Mutating a minibinder against a Paenibacillus receiver domain

We began with a 68-residue minibinder, folded into three helices, for which the model found no reliable placement on its target, the cyclic-phosphate processing Receiver domain-containing protein from Paenibacillus. Every structure and change in binding here came from a prediction, and none was measured.

The target sequence: MNVYLDDKRPCPSGFHLARTAKECITLIKSNKIATLSLDYNLGHGNPTGYEVVKYMIANHLYPRKIIIHSASAFGRKRMFKLLQKHKPQQVSIYIRPALQAYTKQE

The starting binder: MIEELISRGDRLTEQKDYSSAIETYKEALRLAREALSEASGEEAEKLRDLVSYIQILIRSAEVLKAEQ

Here is the predicted structure of the unmutated complex.
Amino acid sequence: MNVYLDDKRPCPSGFHLARTAKECITLIKSNKIATLSLDYNLGHGNPTGYEVVKYMIANHLYPRKIIIHSASAFGRKRMFKLLQKHKPQQVSIYIRPALQAYTKQE
Amino acid sequence: MIEELISRGDRLTEQKDYSSAIETYKEALRLAREALSEASGEEAEKLRDLVSYIQILIRSAEVLKAEQ
Repeated sequence: MNVYLDDKRPCPSGFHLARTAKECITLIKSNKIATLSLDYNLGHGNPTGYEVVKYMIANHLYPRKIIIHSASAFGRKRMFKLLQKHKPQQVSIYIRPALQAYTKQE
Repeated sequence: MIEELISRGDRLTEQKDYSSAIETYKEALRLAREALSEASGEEAEKLRDLVSYIQILIRSAEVLKAEQ
């Protein structure tokens, strides 16, 4: 399963949409995630994508690939910094300021 | 400045101009390394984090380019 966390942008083909950090965490708990694409800002007053990063680290539940697609330079750097410190070696991180319609073939 | 170059690289990546994005990010990296060489304490720490971040931006754009 591939998951796209964004409160506004259209969901790319082949991804399951989560509009909130809580929805994203629920999908991670219940499914094996191959690719997780994260936004940071998820609407005024809502928890950010950083909450998903903290959840993954605390529970040792990582997708094979993490994409950080946030337009927020602060948010991308914050999520990257924490993930880079804690992720297993086999987990890949990529920064894509906006997720495009196609994805990498394995 | 460094931040403006990063923003320009991000826009180029969104446009799928990965070659230009890589060139732009490499210029940001060069400037960040120059600033780091003259920095100390907290500023040097922030610049080291920035250098690591820009390196991942370059690597990410290179992967996207190779996938074309």

Each mutant was built on, and compared with, the best design up to that point, which I will call the parent sequence. Mutations always refer to the binder.

Mutant 1. In this model, Lys16Glu + Tyr25Arg appeared to leave the binder worse at binding the target. The pair reversed a charge in a loop and replaced an aromatic ring in the second helix with a positive side chain. Neither version had a trustworthy pose, so contacts could not explain the drop. The parent sequence stayed.

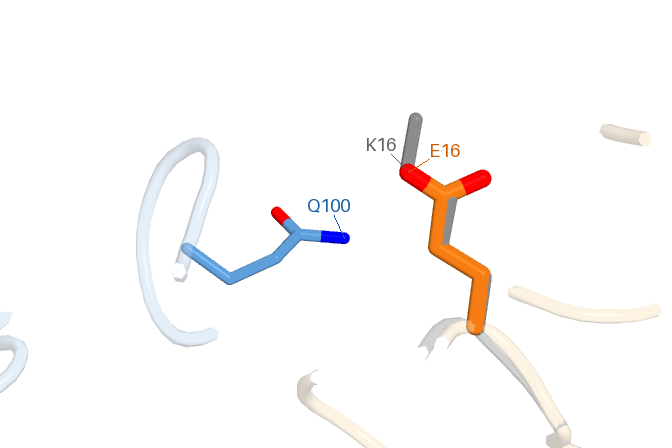
Lys16Glu near target Gln100, with the old binder laid onto the new pose; in the close-ups, old side chains are gray, new ones orange and target residues blue. In every panel, a dashed line is a polar contact in that particular model; some don't hold up in repeat predictions, and the text doesn't count them.

Mutant 2. Leu50Ala + Leu57Phe, computed against the parent sequence, came out negative for binding. One leucine in the third helix shrank and another became a bulky ring. The placement remained uncertain, neither mutation could be blamed individually, and both were dropped.

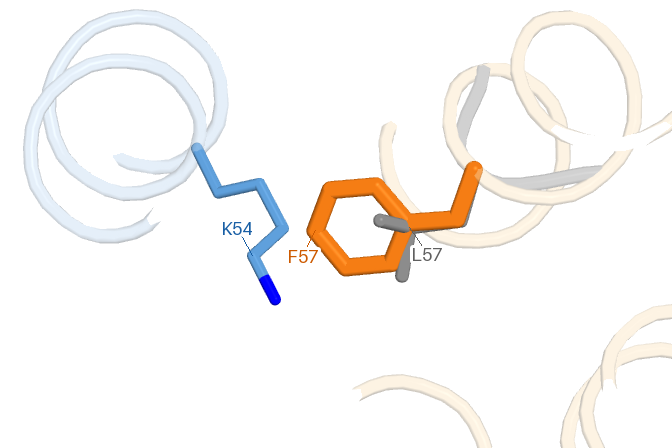
Leu57Phe near target Lys54, with the old binder laid onto the new pose.

Mutant 3. Thr13Leu + Val63Tyr was expected to leave the complex essentially unchanged. Larger side chains in the first and third helices did not settle the binder onto the target, and the pair was not kept.

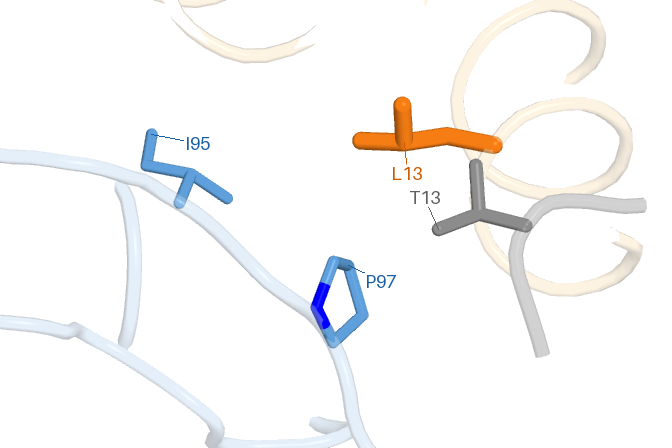
Thr13Leu with target Ile95 and Pro97.

Mutant 4. Ser7Ala appeared, in the model, to make the binder no better or worse at binding. Alanine generally suits a helix, but removing this hydroxyl from the first helix left the pose unresolved. Ser7 remained.

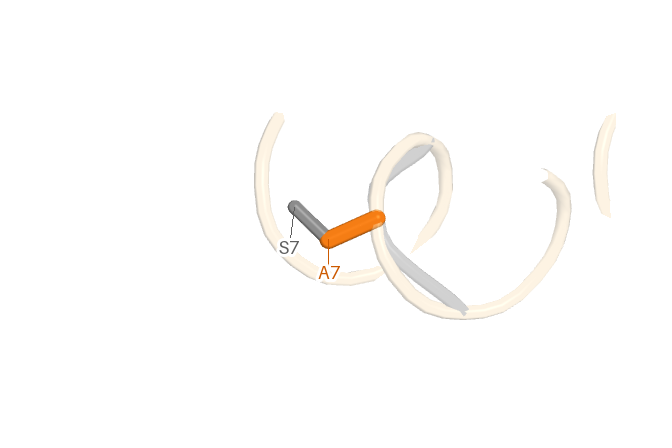
Ser7Ala, with the old binder laid onto the new pose and no target residue close enough to draw.

Mutant 5. For Ser60Met, the computed effect on binding was negative. A small polar side chain in the third helix became long and hydrophobic, though without a dependable pose I could not tie that to any contact. The serine stayed.

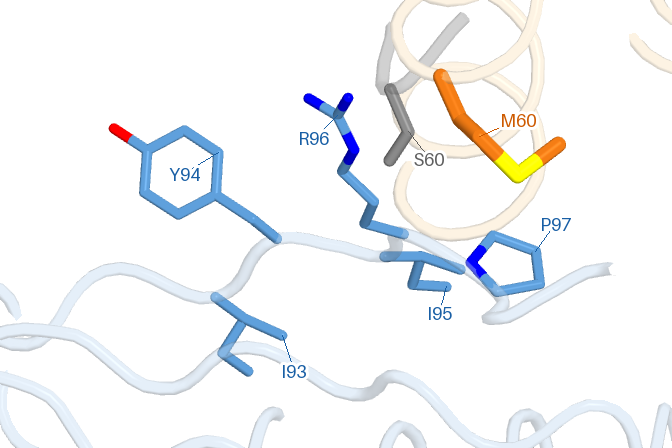
Ser60Met with target residues Ile93 through Pro97.

Mutant 6. Ser60Gly was expected to weaken the complex, and it too was discarded. The pose was still uncertain, and glycine can destabilize a helix. With both a larger and a smaller residue faring worse, serine seemed to offer something specific.

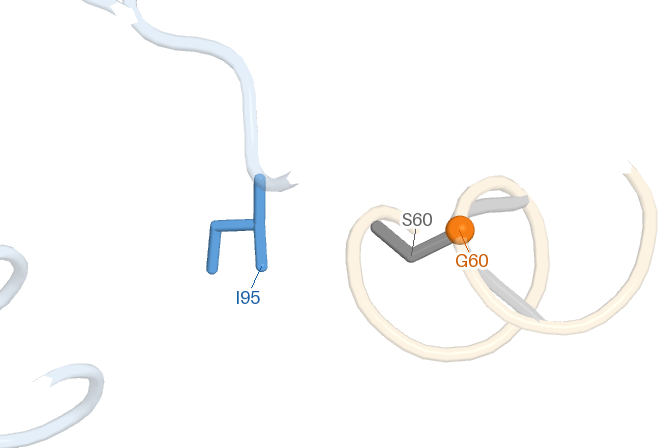
Ser60Gly near target Ile95, with the old binder laid onto the new pose.

Mutant 7. In this model, Ile56Thr + Leu57Asn left the binder far better at binding the target, and a confident pose emerged. In the third helix, Thr56 rested against the target's helical Phe80 and its strand residue Ile95, while Asn57 also met Ile95. Both new residues were more polar, yet their contacts were packing contacts. Perhaps slightly less bulk let the helix seat against the target, although the two were never tested separately. This became the parent sequence.

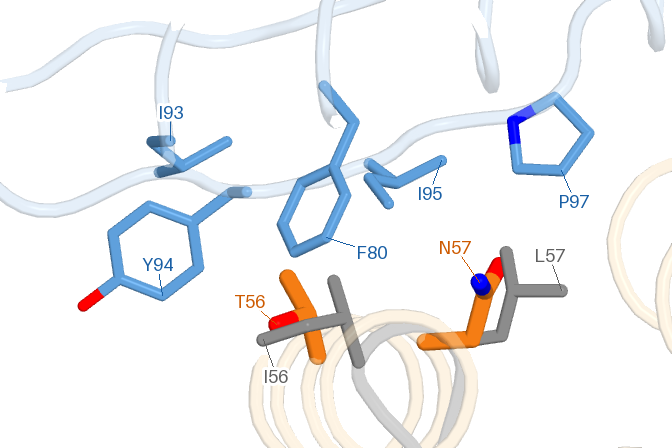
Ile56Thr + Leu57Asn with target Phe80, Ile93, Tyr94, Ile95 and Pro97.

Mutant 8. Ile6Glu + Thr13Val, set against that new parent sequence, was computed to be positive for binding. In the first helix, Ile6 had made no consistent contact, whereas Glu6 formed a salt bridge with target Lys77. Val13 lay against target Pro97 as the threonine had, with a methyl in place of the hydroxyl. Meanwhile, binder Glu3 gave up its own bridge to Lys77, and Glu14 lost contact with Pro97. The gain might have reflected a better-placed acid, a more hydrophobic partner for the proline, or both. The pair was carried forward.

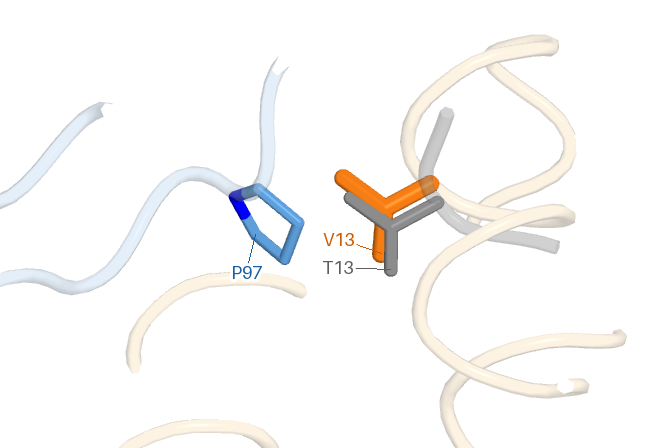
Thr13Val with target Pro97.

Mutant 9. Leu64His was expected to weaken the complex greatly. Near the end of the third helix, Leu64 had leaned on target Arg96. Histidine kept that contact and added a hydrogen bond, and binder Glu67 gained a salt bridge to the same arginine. These added contacts did not explain the loss, a reminder that more polar interactions need not mean a better design. Leucine was retained.

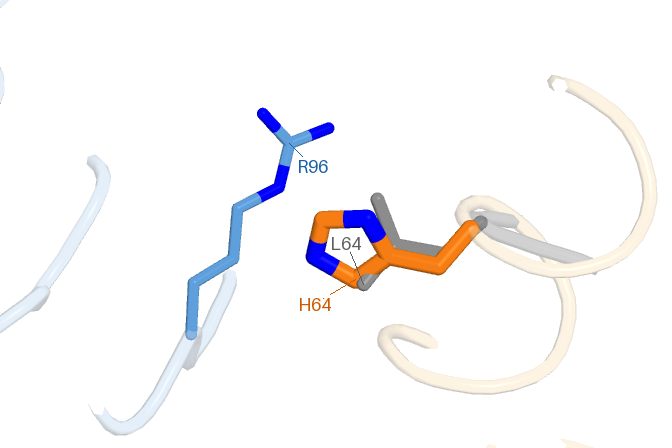
Leu64His with target Arg96.

Mutant 10. Glu6Val + Asp10Leu appeared to leave the modelled binder much worse at binding. Val6 no longer held target Lys77, and Leu10 kept the aspartate's contact with Pro97 but lost its salt bridge to Arg96's helical counterpart, Arg76. The binder also adopted a different pose. I inferred that the acids helped orient the first helix against these neighboring positive charges, though their shares could not be separated. Both acids stayed.

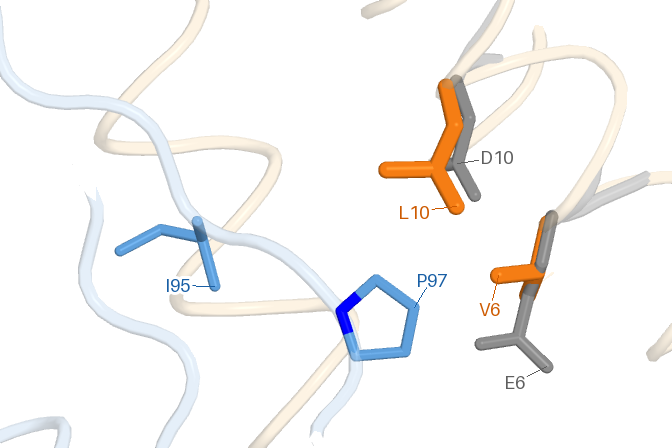
Asp10Leu + Glu6Val with target Ile95 and Pro97, the old binder laid onto the new pose.

Mutant 11. Val63Pro was computed to be flat for binding. Valine had touched target Tyr94, and proline made no lasting contact. Since even a helix-breaking residue was tolerated, this spot near the end of the third helix probably contributed little. The parent sequence was unchanged.

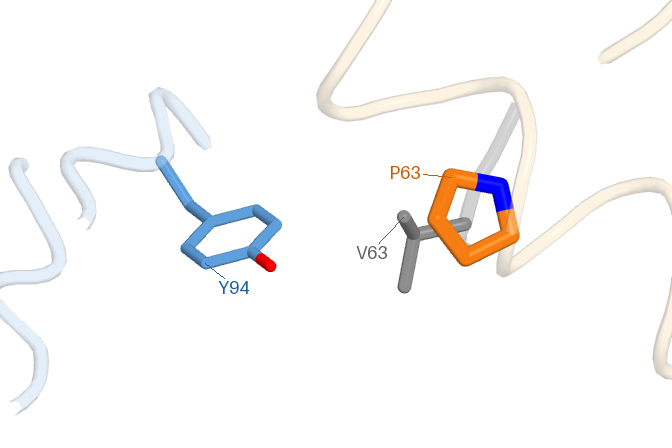
Val63Pro with target Tyr94.

Mutant 12. Tyr53Leu was expected to weaken the complex sharply. From the third helix, the tyrosine had packed against target Arg76, Lys77, Phe80 and Ile95 and hydrogen-bonded to Arg76. Leucine reached only Lys77 and Phe80. Binder Asn57 also lost Ile95, and Glu14 shifted from Ala98 to Pro97. Hydrophobicity alone apparently could not replace a long ring with a polar tip that spanned the target's helix and strand. Tyr53 stayed.

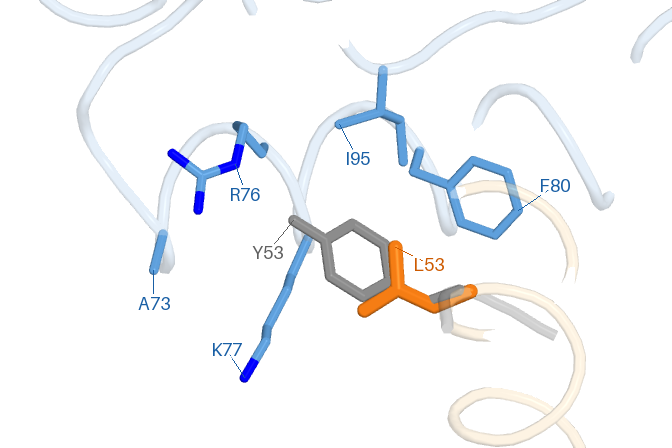
Tyr53Leu with target Ala73, Arg76, Lys77, Phe80 and Ile95.

Mutant 13. In this model, Glu14Val + Tyr53Ser left the binder far worse at binding. Val14, in the first helix, kept the glutamate's contacts with target Ala98 and Leu99 and added Pro97. Ser53, however, touched only Phe80 and made no hydrogen bond to Arg76, while binder Ser52 lost its contact with Phe80. Given the previous mutant, the missing tyrosine was the likelier cause, and a hydroxyl on a short side chain seemed no substitute. Neither mutation was kept.

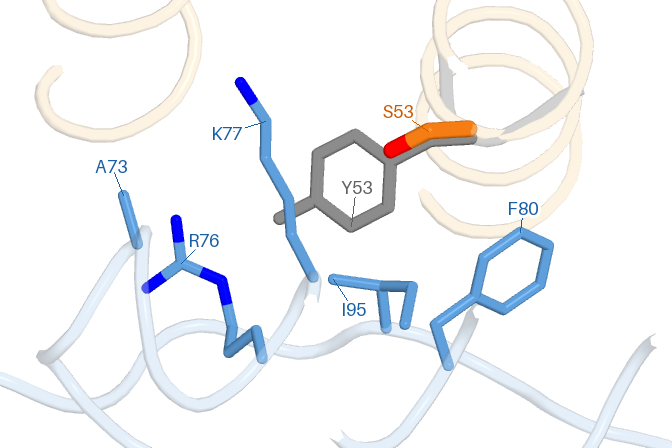
Tyr53Ser with target Ala73, Arg76, Lys77, Phe80 and Ile95.

Mutant 14. For Ser60Asn, the computed outcome was strongly negative for binding. Ser60 had nestled against target Tyr94 and Ile95 and hydrogen-bonded to the backbone of Ile95. Asparagine kept only the Tyr94 contact. Binder Asn57 lost Ile95 too, and Glu14 traded its contact with Ala98 for a hydrogen bond to the backbone of Gln100. The site seemed to need a hydroxyl in a small space, consistent with the earlier methionine and glycine results. Serine was retained.

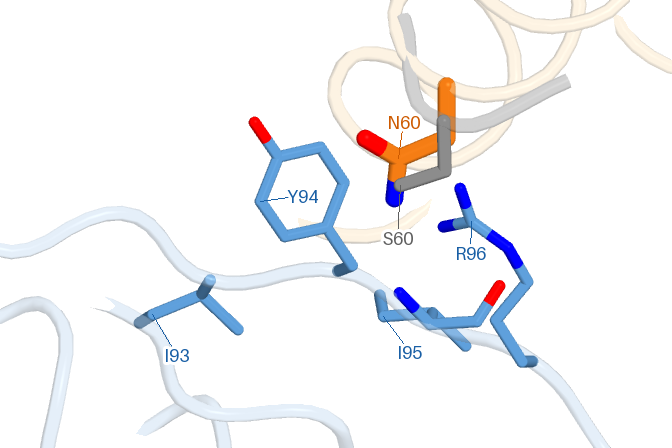
Ser60Asn with target Ile93, Tyr94, Ile95 and Arg96.

Mutant 15. Val13Ile was expected to leave the complex about as strong as before. Valine had sat against target Pro97, while the larger isoleucine only grazed it. The extra carbon offered no evident benefit, so Val13 stayed.

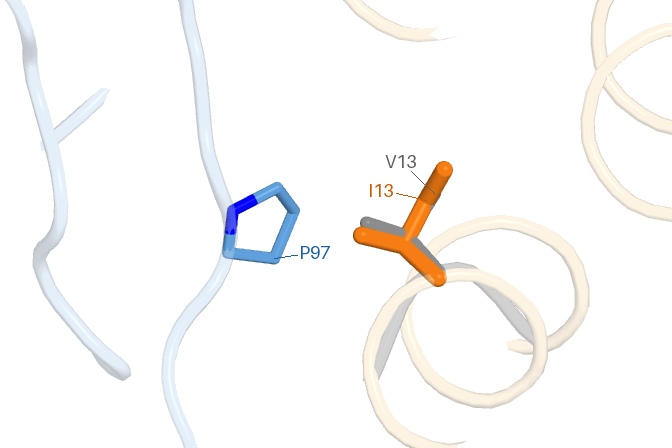
Val13Ile with target Pro97.

Mutant 16. Glu14Ile appeared to leave the modelled binder better at binding the target. Glutamate had contacted Ala98 and Leu99 in a target loop, and isoleucine covered both plus Pro97. All three are nonpolar, so a branched hydrophobic side chain plausibly suited them better than a charged one. This single mutation gave us the next parent sequence.

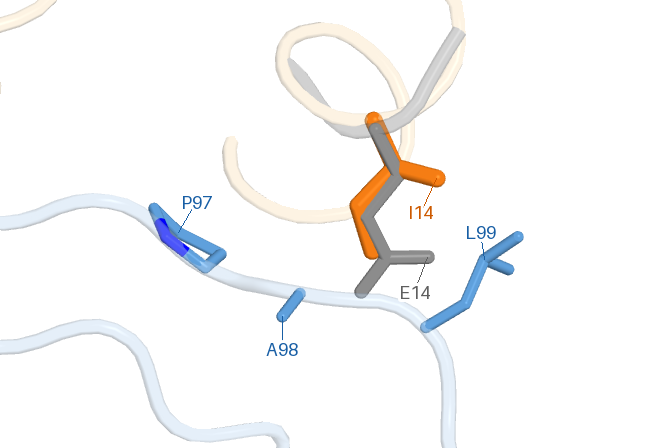
Glu14Ile with target Pro97, Ala98 and Leu99.

Mutant 17. Asp10Gln + Ile14Val, computed against that parent sequence, was negative for binding. Gln10 still touched target Pro97, but a neutral hydrogen bond replaced the salt bridge to Arg76. Val14 held Pro97 and lost Ala98 and Leu99. Either the missing charge or the reduced coverage of the loop could have mattered, and the pair was dropped.

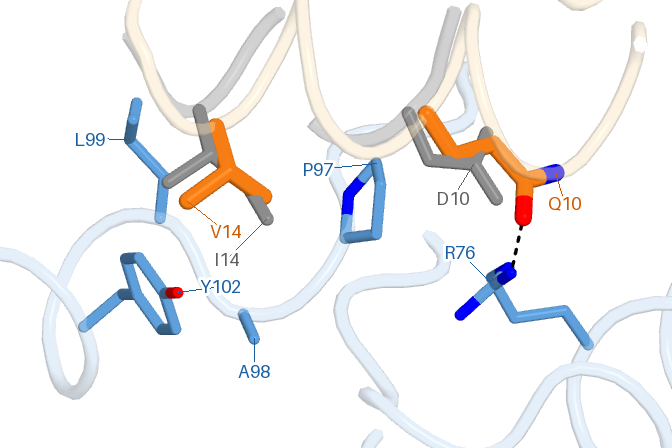
Ile14Val + Asp10Gln with target Arg76, Pro97, Ala98, Leu99 and Tyr102.

Mutant 18. Asn57Gln + Ser60Leu was expected to weaken the complex severely. Both original residues had lain against target Ile95, with the serine also meeting Tyr94 and bonding to the backbone. Once both were enlarged, the model could no longer place the binder with confidence. Crowding against the strand and loss of the hydroxyl were plausible causes, but neither mutation was isolated. The parent sequence stood.

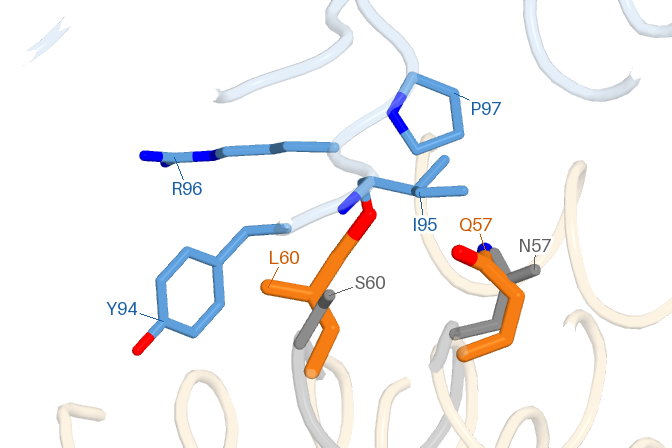
Ser60Leu + Asn57Gln with target Tyr94, Ile95, Arg96 and Pro97.

Mutant 19. In this model, Ile14Val alone left the binder no better or worse at binding. This time valine retained all of isoleucine's contacts, with target Pro97, Ala98 and Leu99. That pointed toward Asp10Gln as the main liability in mutant 17, and further implicated Tyr53Ser in mutant 13. Ile14 was kept.

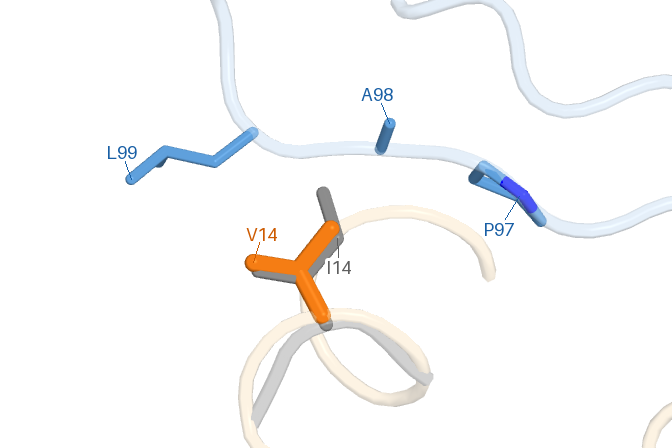
Ile14Val with target Pro97, Ala98 and Leu99.

The best design overall was therefore mutant 16, carrying Ile6Glu + Thr13Val + Glu14Ile + Ile56Thr + Leu57Asn. It had a confident interface and was predicted to bind far better than the starting design.

The final binder: MIEELESRGDRLVIQKDYSSAIETYKEALRLAREALSEASGEEAEKLRDLVSYIQTNIRSAEVLKAEQ

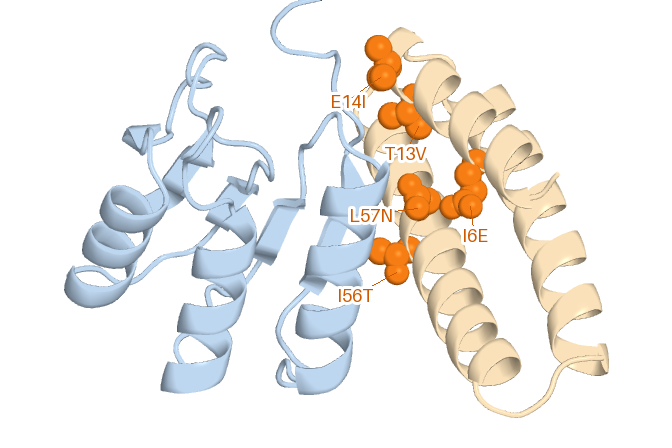
The whole final complex, with the target pale blue, the binder pale orange and side chains that differ from the start shown as orange spheres.

So what did this target want? On the binder's third helix, the predictions favored Tyr53, whose ring reached target Arg76, Lys77, Phe80 and Ile95 and whose hydroxyl could bond to Arg76. They favored the compact pair Thr56 and Asn57 against Phe80 and Ile95, serine at 60 for the Ile95 backbone, and leucine over histidine at 64 beside Arg96. Binder Asp49 also bridged to target Lys81 and Ser52 touched Phe80, though neither was mutated.

On the first helix, the predictions favored acids at 6 and 10, facing target Lys77 and Arg76, and branched hydrophobic residues at 13 and 14 against the Pro97 to Leu99 loop, where valine and isoleucine served about equally. Position 63 looked tolerant. The changes to avoid, by these predictions, were shrinking Tyr53, replacing Ser60, adding bulk along the target strand and stripping the first helix of its interface acids.